Designing a minibinder against a carboxymuconolactone decarboxylase family protein

The target was a carboxymuconolactone decarboxylase family protein from Salinimicrobium, and the sequence used may be a single domain of it.

Target sequence: MEEKIQHSKFTLCAIKGIQELDNCLDHCTIERSLLELIKLRASQIYDCEQCREMHTREARTTGYTLQRLFALKNWRESDEFNDREKAALAWTEAITSSSRQAAVDILHDDIRKIFDEQELVAITMAVTTVDSWSRLSLTVRSFEDLADVGE

The binder began as this helical protein of 93 residues: MSEEEKEKINAETQKIQAKLDKALSARFAAKDNKNLKERIAQLEAILDELDRLIARLKALPETPESLSALEQAEEFKAITERSLEKTKKRLAQ

Co-folded model of the target and the binder:
């Protein structure tokens, strides 16, 4: 027998808003594989199991190996990531830091040598969408089932 | 450890990693299955396979590669166990 979960109209509206924000990333110039790397790292930082599962699945459609998936937590010491990827990961950690202004100030000039402003906005938005999903997943019971329905 | 022995251990580790990759894909397929009883059976089968793969990895000499694969397998098992527990709770409601 199938169990049905009921959610308010506002909850569904909020999910749609985050989905539209996420869909905006389809129009940026940053490669999909890099965006999925960023989202997966953000999922680890926010400790969101549902986010990690979803972004692991998405990363694998872009060709990620298990070796890359497990190296991600220690990306600085790994040879699995190139300089462009490491720059994006450094930015991801800087903008999620508890001391983010100081971290950003240290990194900004070096990061701008690799990414232009529009690209940095895209990286930042990718992190922001994971943050939003992570927070909502803590609030809404059976969130993984609701996200599947809305997709 | 000889170069030949290292190559044998790495080859076995790679075979086990390919099976871990299939187990991960199977978990995603289980999450797509909306029938909770069928999903439970799928998750239980995945856990049985992960237990076998963990046993094989523990039987290998320790290398950076085999230890990494073991950590991966243990993490996949833990996530799958939580998924199974959540699914059983939903079915019981």
């Amino acid at each position: 027998m199938e169990e049905k979960i009921q959610h308010s109209k506002f909850t569904l509206c909020a999910i749609k808003g985050i989905q539209e924000l996420d869909n905006c990333l389809d129009h940026c110039t940053i490669e999909r594989s890099l965006l999925e790397l960023i989202k997966l790292r953000a999922s680890q930082i926010y400790d969101c199991e549902q986010c990690r599962e979803m972004h692991t699945r998405e990363a694998r459609t872009t060709g990620y190996t298990l070796q890359r998936l497990f190296a991600l937590k220690n990306w600085r010491e790994s040879d699995e990531f190139n300089d462009r990827e490491k720059a994006a990961l450094a930015w991801t950690e800087a903008i999620t830091s508890s001391s983010r202004q100081a971290a950003v100030d240290i990194l900004h000039d070096d990061i701008r040598k690799i990414f232009d402003e529009q690209e940095l906005v895209a990286i930042t938005m990718a992190v922001t969408t994971v943050d939003s999903w992570s927070r909502l997943s803590l609030t809404v019971r059976s969130f993984e089932d609701l996200a599947d329905v809305g997709e | 450890m000889s170069e030949e022995e290292k190559e044998k251990i790495n080859a076995e580790t790679q075979k086990i990693q390919a099976k871990l990759d299939k187990a991960l894909s199977a978990r995603f397929a289980a999450k797509d299955n909306k029938n909770l009883k069928e999903r439970i059976a799928q998750l239980e089968a995945i856990l049985d396979e992960l237990d076998r793969l963990i046993a094989r990895l523990k039987a290998l000499p320790e290398t950076p590669e085999s230890l990494s694969a073991l950590e991966q397998a243990e993490e996949f098992k833990a996530i799958t166990e939580r998924s199974l527990e959540k699914t059983k709770k939903r079915l019981a409601q």

The site on the target was mostly helical. It included a charged stretch carrying E53, T56, R57 and R60, and a greasier patch formed by L66, L69 and F70, with Q67 among them. E144 and the loop residues E2, T65 and K73 completed it. All structures and binding outcomes described here came from computation, and none was measured at the bench.

The starting binder presented its first and third helices to this surface. From the first, D21, R27 and D32 formed salt bridges with the target's R60, E53 and R57 respectively, while L24 and F28 lay against the same stretch. From the third, Q72, E75 and F76 gathered around the target's F70. Each variant was made from the best design so far, the incumbent, and compared with it.

The first variant, I79->N, came out behind in the prediction. Isoleucine 79, on the binder's third helix, had rested against the target's E53, and with asparagine there the binder could no longer be placed with confidence. Asparagine is polar and a poorer helix former, so the loss of a hydrophobic side chain may have unsettled this part of the interface.

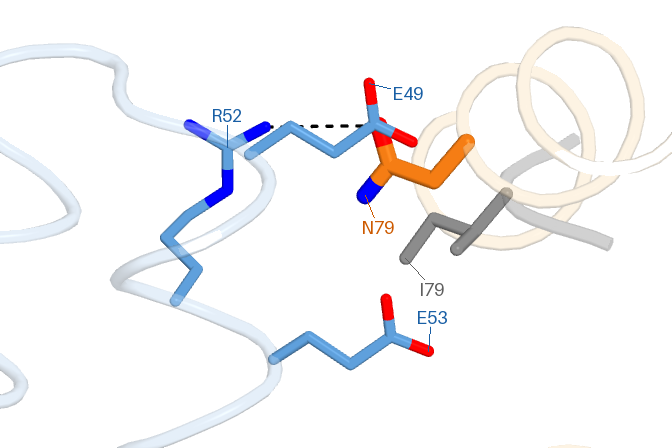
I79->N beside the target's E49, R52 and E53, with the old side chain in gray, the new one in orange and target residues in blue. Here and below, any dashes link polar atoms that lie close in one sampled model; the text goes by what most predictions agree on, which may be fewer bonds.

With Q17->R and I79->K made together, predicted binding was much weaker. Q17, on the binder's first helix, had only grazed the target's L66 and Q67, and I79 had supplied the contact with E53. Lysine might seem a natural partner for that glutamate, but no reliable bound arrangement emerged. Either change, or both, could have been responsible.

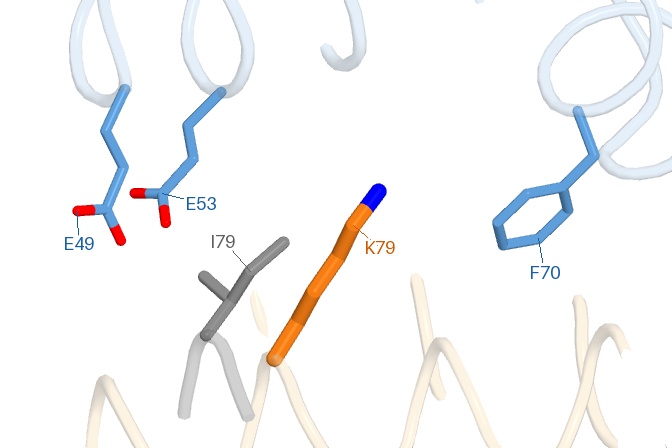
I79->K, shown with the target's E49, E53 and F70.

I79->V was predicted to improve binding, and this variant became the incumbent. Valine made only light contact with the target's E49 and E53, and elsewhere the binder's S25 gained a hydrogen bond to the target's R60. Valine keeps isoleucine's branched, nonpolar character with one carbon fewer. Taken together, the variants at 79 suggested a preference for a compact hydrophobic residue, perhaps because it let the binder settle a little differently.

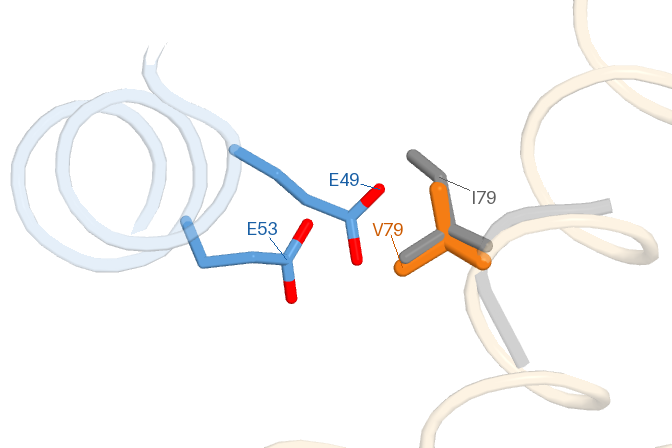
I79->V next to the target's E49 and E53.

Q72->L made the modelled interaction weaker. The glutamine, on the binder's third helix, had lain against the target's F70, whereas leucine only brushed L66. A nearby hydrophobic patch was evidently not enough to reward leucine, whose branched shape may have fitted this spot poorly.

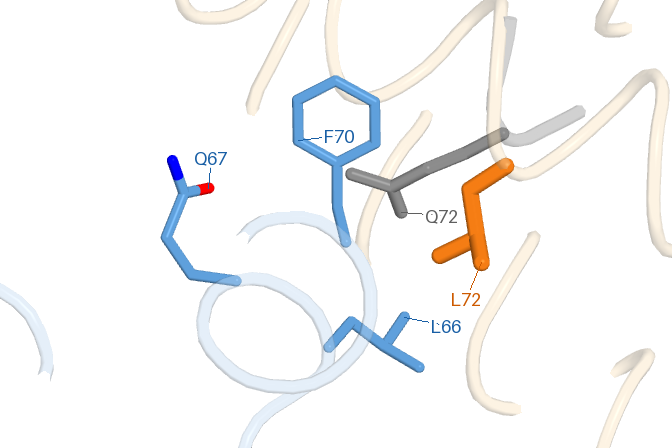
Q72->L with the target's L66, Q67 and F70.

The variant carrying F28->P fell far behind in the prediction. The phenylalanine ring, on the binder's first helix, had covered the target's T56 and R57, and without it the binder's position became uncertain. Proline removes that broad surface and also lacks the backbone NH needed for helical hydrogen bonding, so it could have damaged both the contact and the helix.

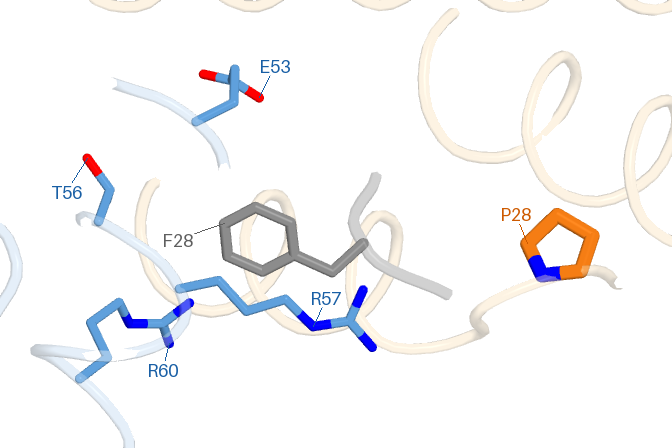
F28->P, with the variant laid onto the earlier design's pose, beside the target's E53, T56, R57 and R60.

F28->M was predicted to impair binding severely. Again the ring's contacts with the target's T56 and R57 gave way to an unreliable placement. Methionine is hydrophobic and comfortable in helices, so backbone disruption could hardly explain both results at 28. The likelier common cause was the loss of a flat, rigid aromatic ring, which can lie well against an arginine side chain.

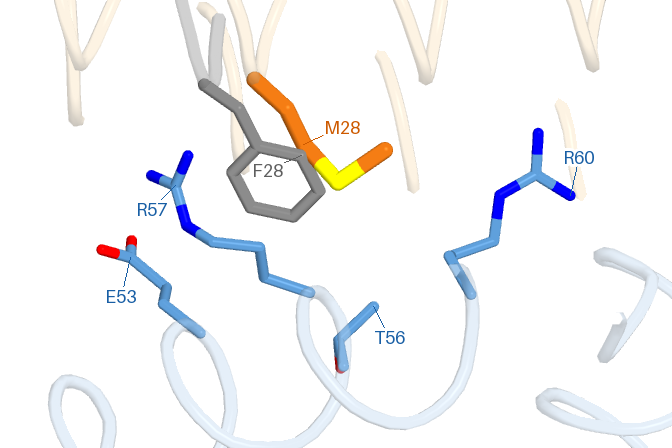
F28->M among the target's E53, T56, R57 and R60.

For S25->D, predicted binding was stronger, and the change was kept. On the binder's first helix, the serine's hydrogen bond to the target's R60 became a salt bridge from aspartate. The binder's D21 gave up its own bridge to R60, leaning instead on R60 and T65 and forming a hydrogen bond to the backbone of L66. The benefit plausibly came from this whole rearrangement, in which the arginine kept an acidic partner and D21 found another role.

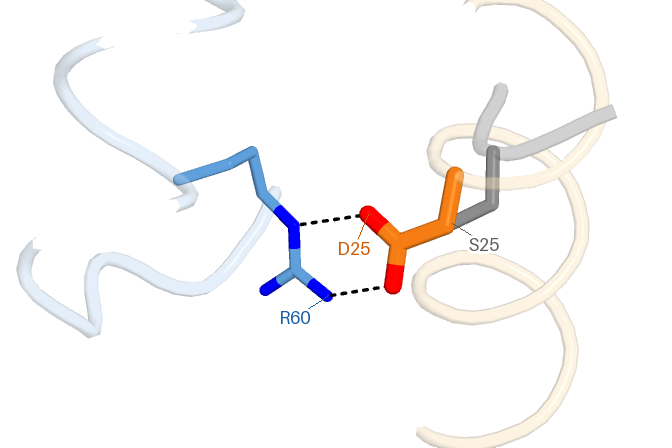
S25->D and the target's R60.

R27->K came out ahead in the prediction and joined the incumbent. Arginine and lysine at this first-helix position both formed a salt bridge with the target's E53, while the binder's L24 lost its close contact with R60. These contacts did not explain the gain.

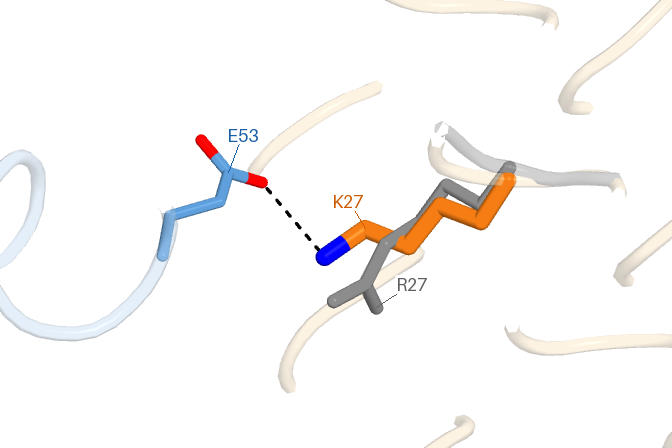
R27->K and the target's E53.

The pair L20->I and S83->H left the modelled interaction much weaker. On the binder's first helix, L20 had sat against the target's L66, which isoleucine scarcely reached. On the third, S83 had skimmed E53, and histidine found no lasting partner. The binder also lost Q17's hydrogen bond to Q67, K31's salt bridge with E53 and E75's contact with F70. Such scattered losses suggested a shift of the whole interface, which could not be assigned to either change alone.

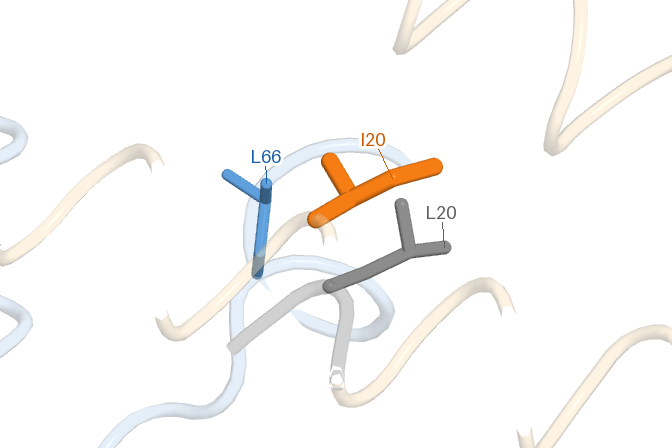
L20->I beside the target's L66.

S68->A was predicted to impair binding. Neither serine nor alanine at this third-helix position made a persistent contact with the target, so the contacts offered no explanation. Alanine's general preference for helices did not translate into a predicted benefit here.

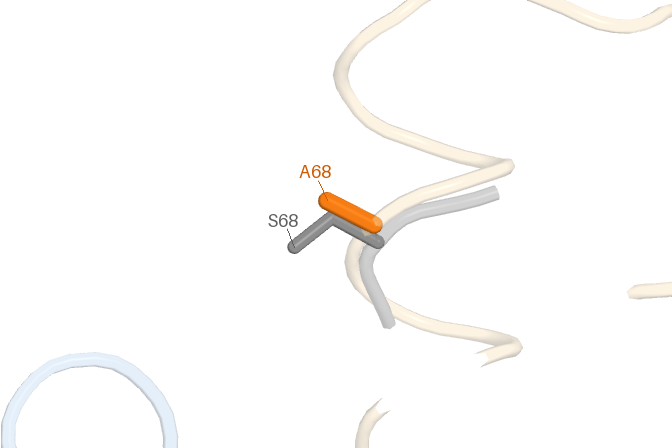
S68->A, with no target residue close enough to be drawn.

After R90->K, predicted binding was about the same, and the incumbent stayed. The arginine, near the end of the binder's third helix, by then only just reached the target's D145, whereas lysine formed a salt bridge with it. An exposed ion pair competes with water and can contribute little overall, which may have been the case here.

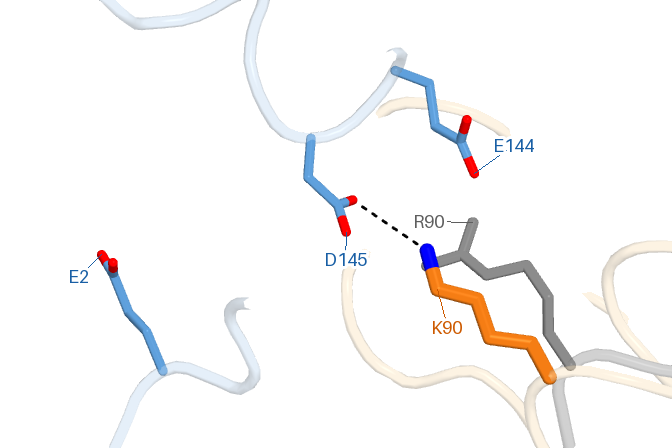
R90->K near the target's E2, E144 and D145.

D32->Y came out far behind in the prediction. The aspartate, on the binder's first helix, had formed a salt bridge with the target's R57. Tyrosine hydrogen-bonded to that arginine and lay against it, and the binder's L24 gained close contact with R60 and L66. The added contact apparently could not make up for the lost negative charge, suggesting that this pairing mattered more than the one with D145.

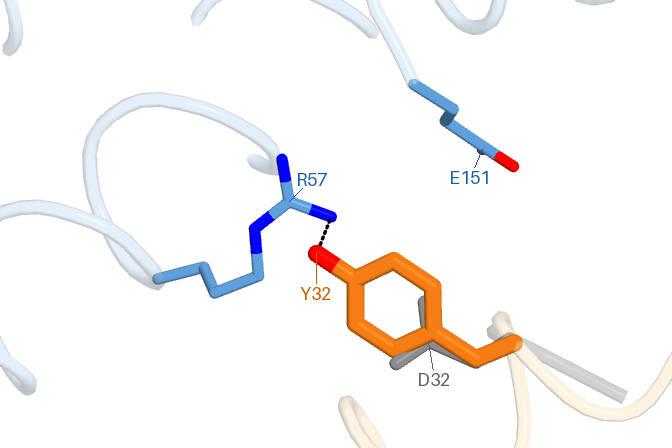
D32->Y with the target's R57 and E151.

With L24->E, the modelled interaction became much weaker. The leucine, on the binder's first helix, had been in light contact with the target's T56, R60, L66 and L69, and the glutamate variant had no dependable placement. Although R60 offered a positive charge, glutamate would also have been pushed toward the target's leucines, where shedding its water would be costly. Even a loosely touching residue may need to stay nonpolar.

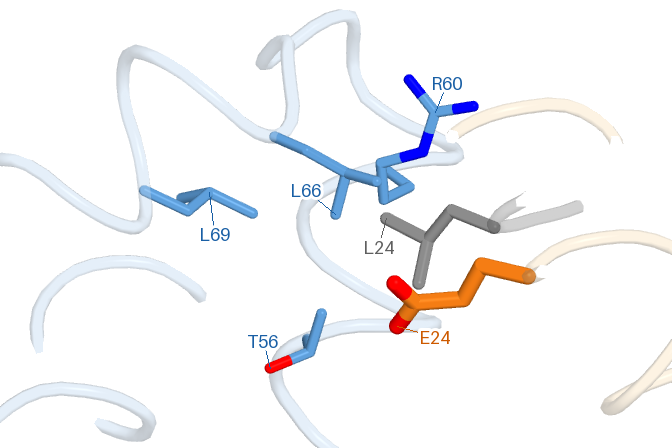
L24->E among the target's T56, R60, L66 and L69.

Predicted binding was weaker for Q72->G. In the incumbent, the glutamine lay against the target's Q67 and F70, while glycine made only faint contact with L66 and F70. Removing the side chain sacrificed that surface and probably made the binder's third helix less stable as well.

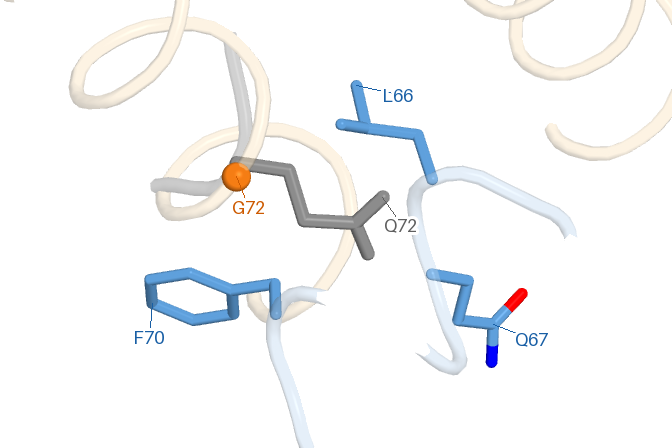
Q72->G with the target's L66, Q67 and F70.

Q72->A together with T80->V came out ahead in the prediction, and both changes were kept. Alanine traded the glutamine's closer contacts for a light touch on the target's L66, Q67 and F70. Position 80, also on the binder's third helix, had no consistent target contact before or after. The binder's L24 now pressed against R60 and L66, and its F28 against R60, while L20 drew away from L66 and E71 from F70. Alanine may have allowed a closer fit without leucine's bulk or glycine's flexibility, and valine may have helped the binder's own packing, but neither was tested alone.

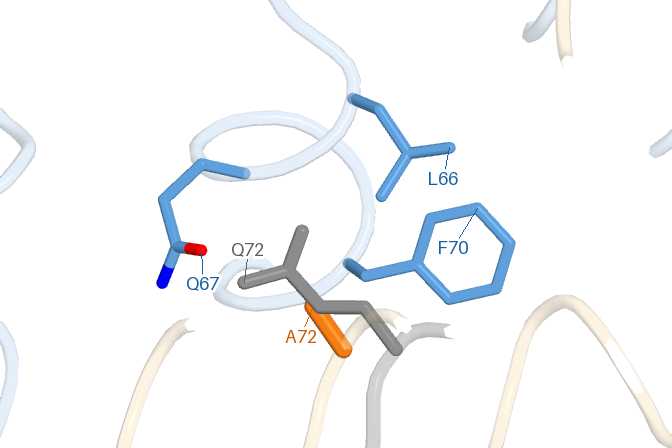
Q72->A with the target's L66, Q67 and F70.

That variant was the best design overall, combining S25->D, R27->K, Q72->A, I79->V and T80->V. Its predicted binding was far stronger than that of the starting design, and its interface was modelled with confidence.

Final sequence: MSEEEKEKINAETQKIQAKLDKALDAKFAAKDNKNLKERIAQLEAILDELDRLIARLKALPETPESLSALEAAEEFKAVVERSLEKTKKRLAQ

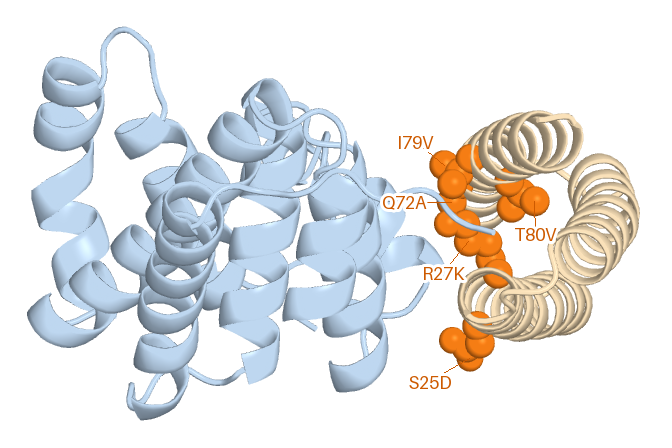
The whole final complex, with the target in pale blue, the binder in pale orange and the side chains that differ from the start as orange spheres.

On the binder's first helix, the predictions favored an aromatic ring at 28 over the target's T56, R57 and R60, a nonpolar L24 against R60 and L66, and acidic residues at 25 and 32 to pair with R60 and R57. D21 reached the backbone of L66. Lysine was preferred to arginine at 27, although K31 held the salt bridge with E53 in the final model.

On the third helix, the final model placed the binder's E75, F76 and V79 around the target's F70, with a small hydrophobic residue favored at 79 and alanine at 72 favored in company with V80. The binder's S68 hydrogen-bonded to Q67, and its E75 and K86 formed salt bridges with K73 and E144. The predictions argued against losing the ring at 28 or the charge at 32, and against putting an acid at 24, a polar residue at 79, alanine at 68, or leucine or glycine at 72. Overall, they favored acidic partners for the target's arginines, set beside nonpolar side chains of the right size and shape.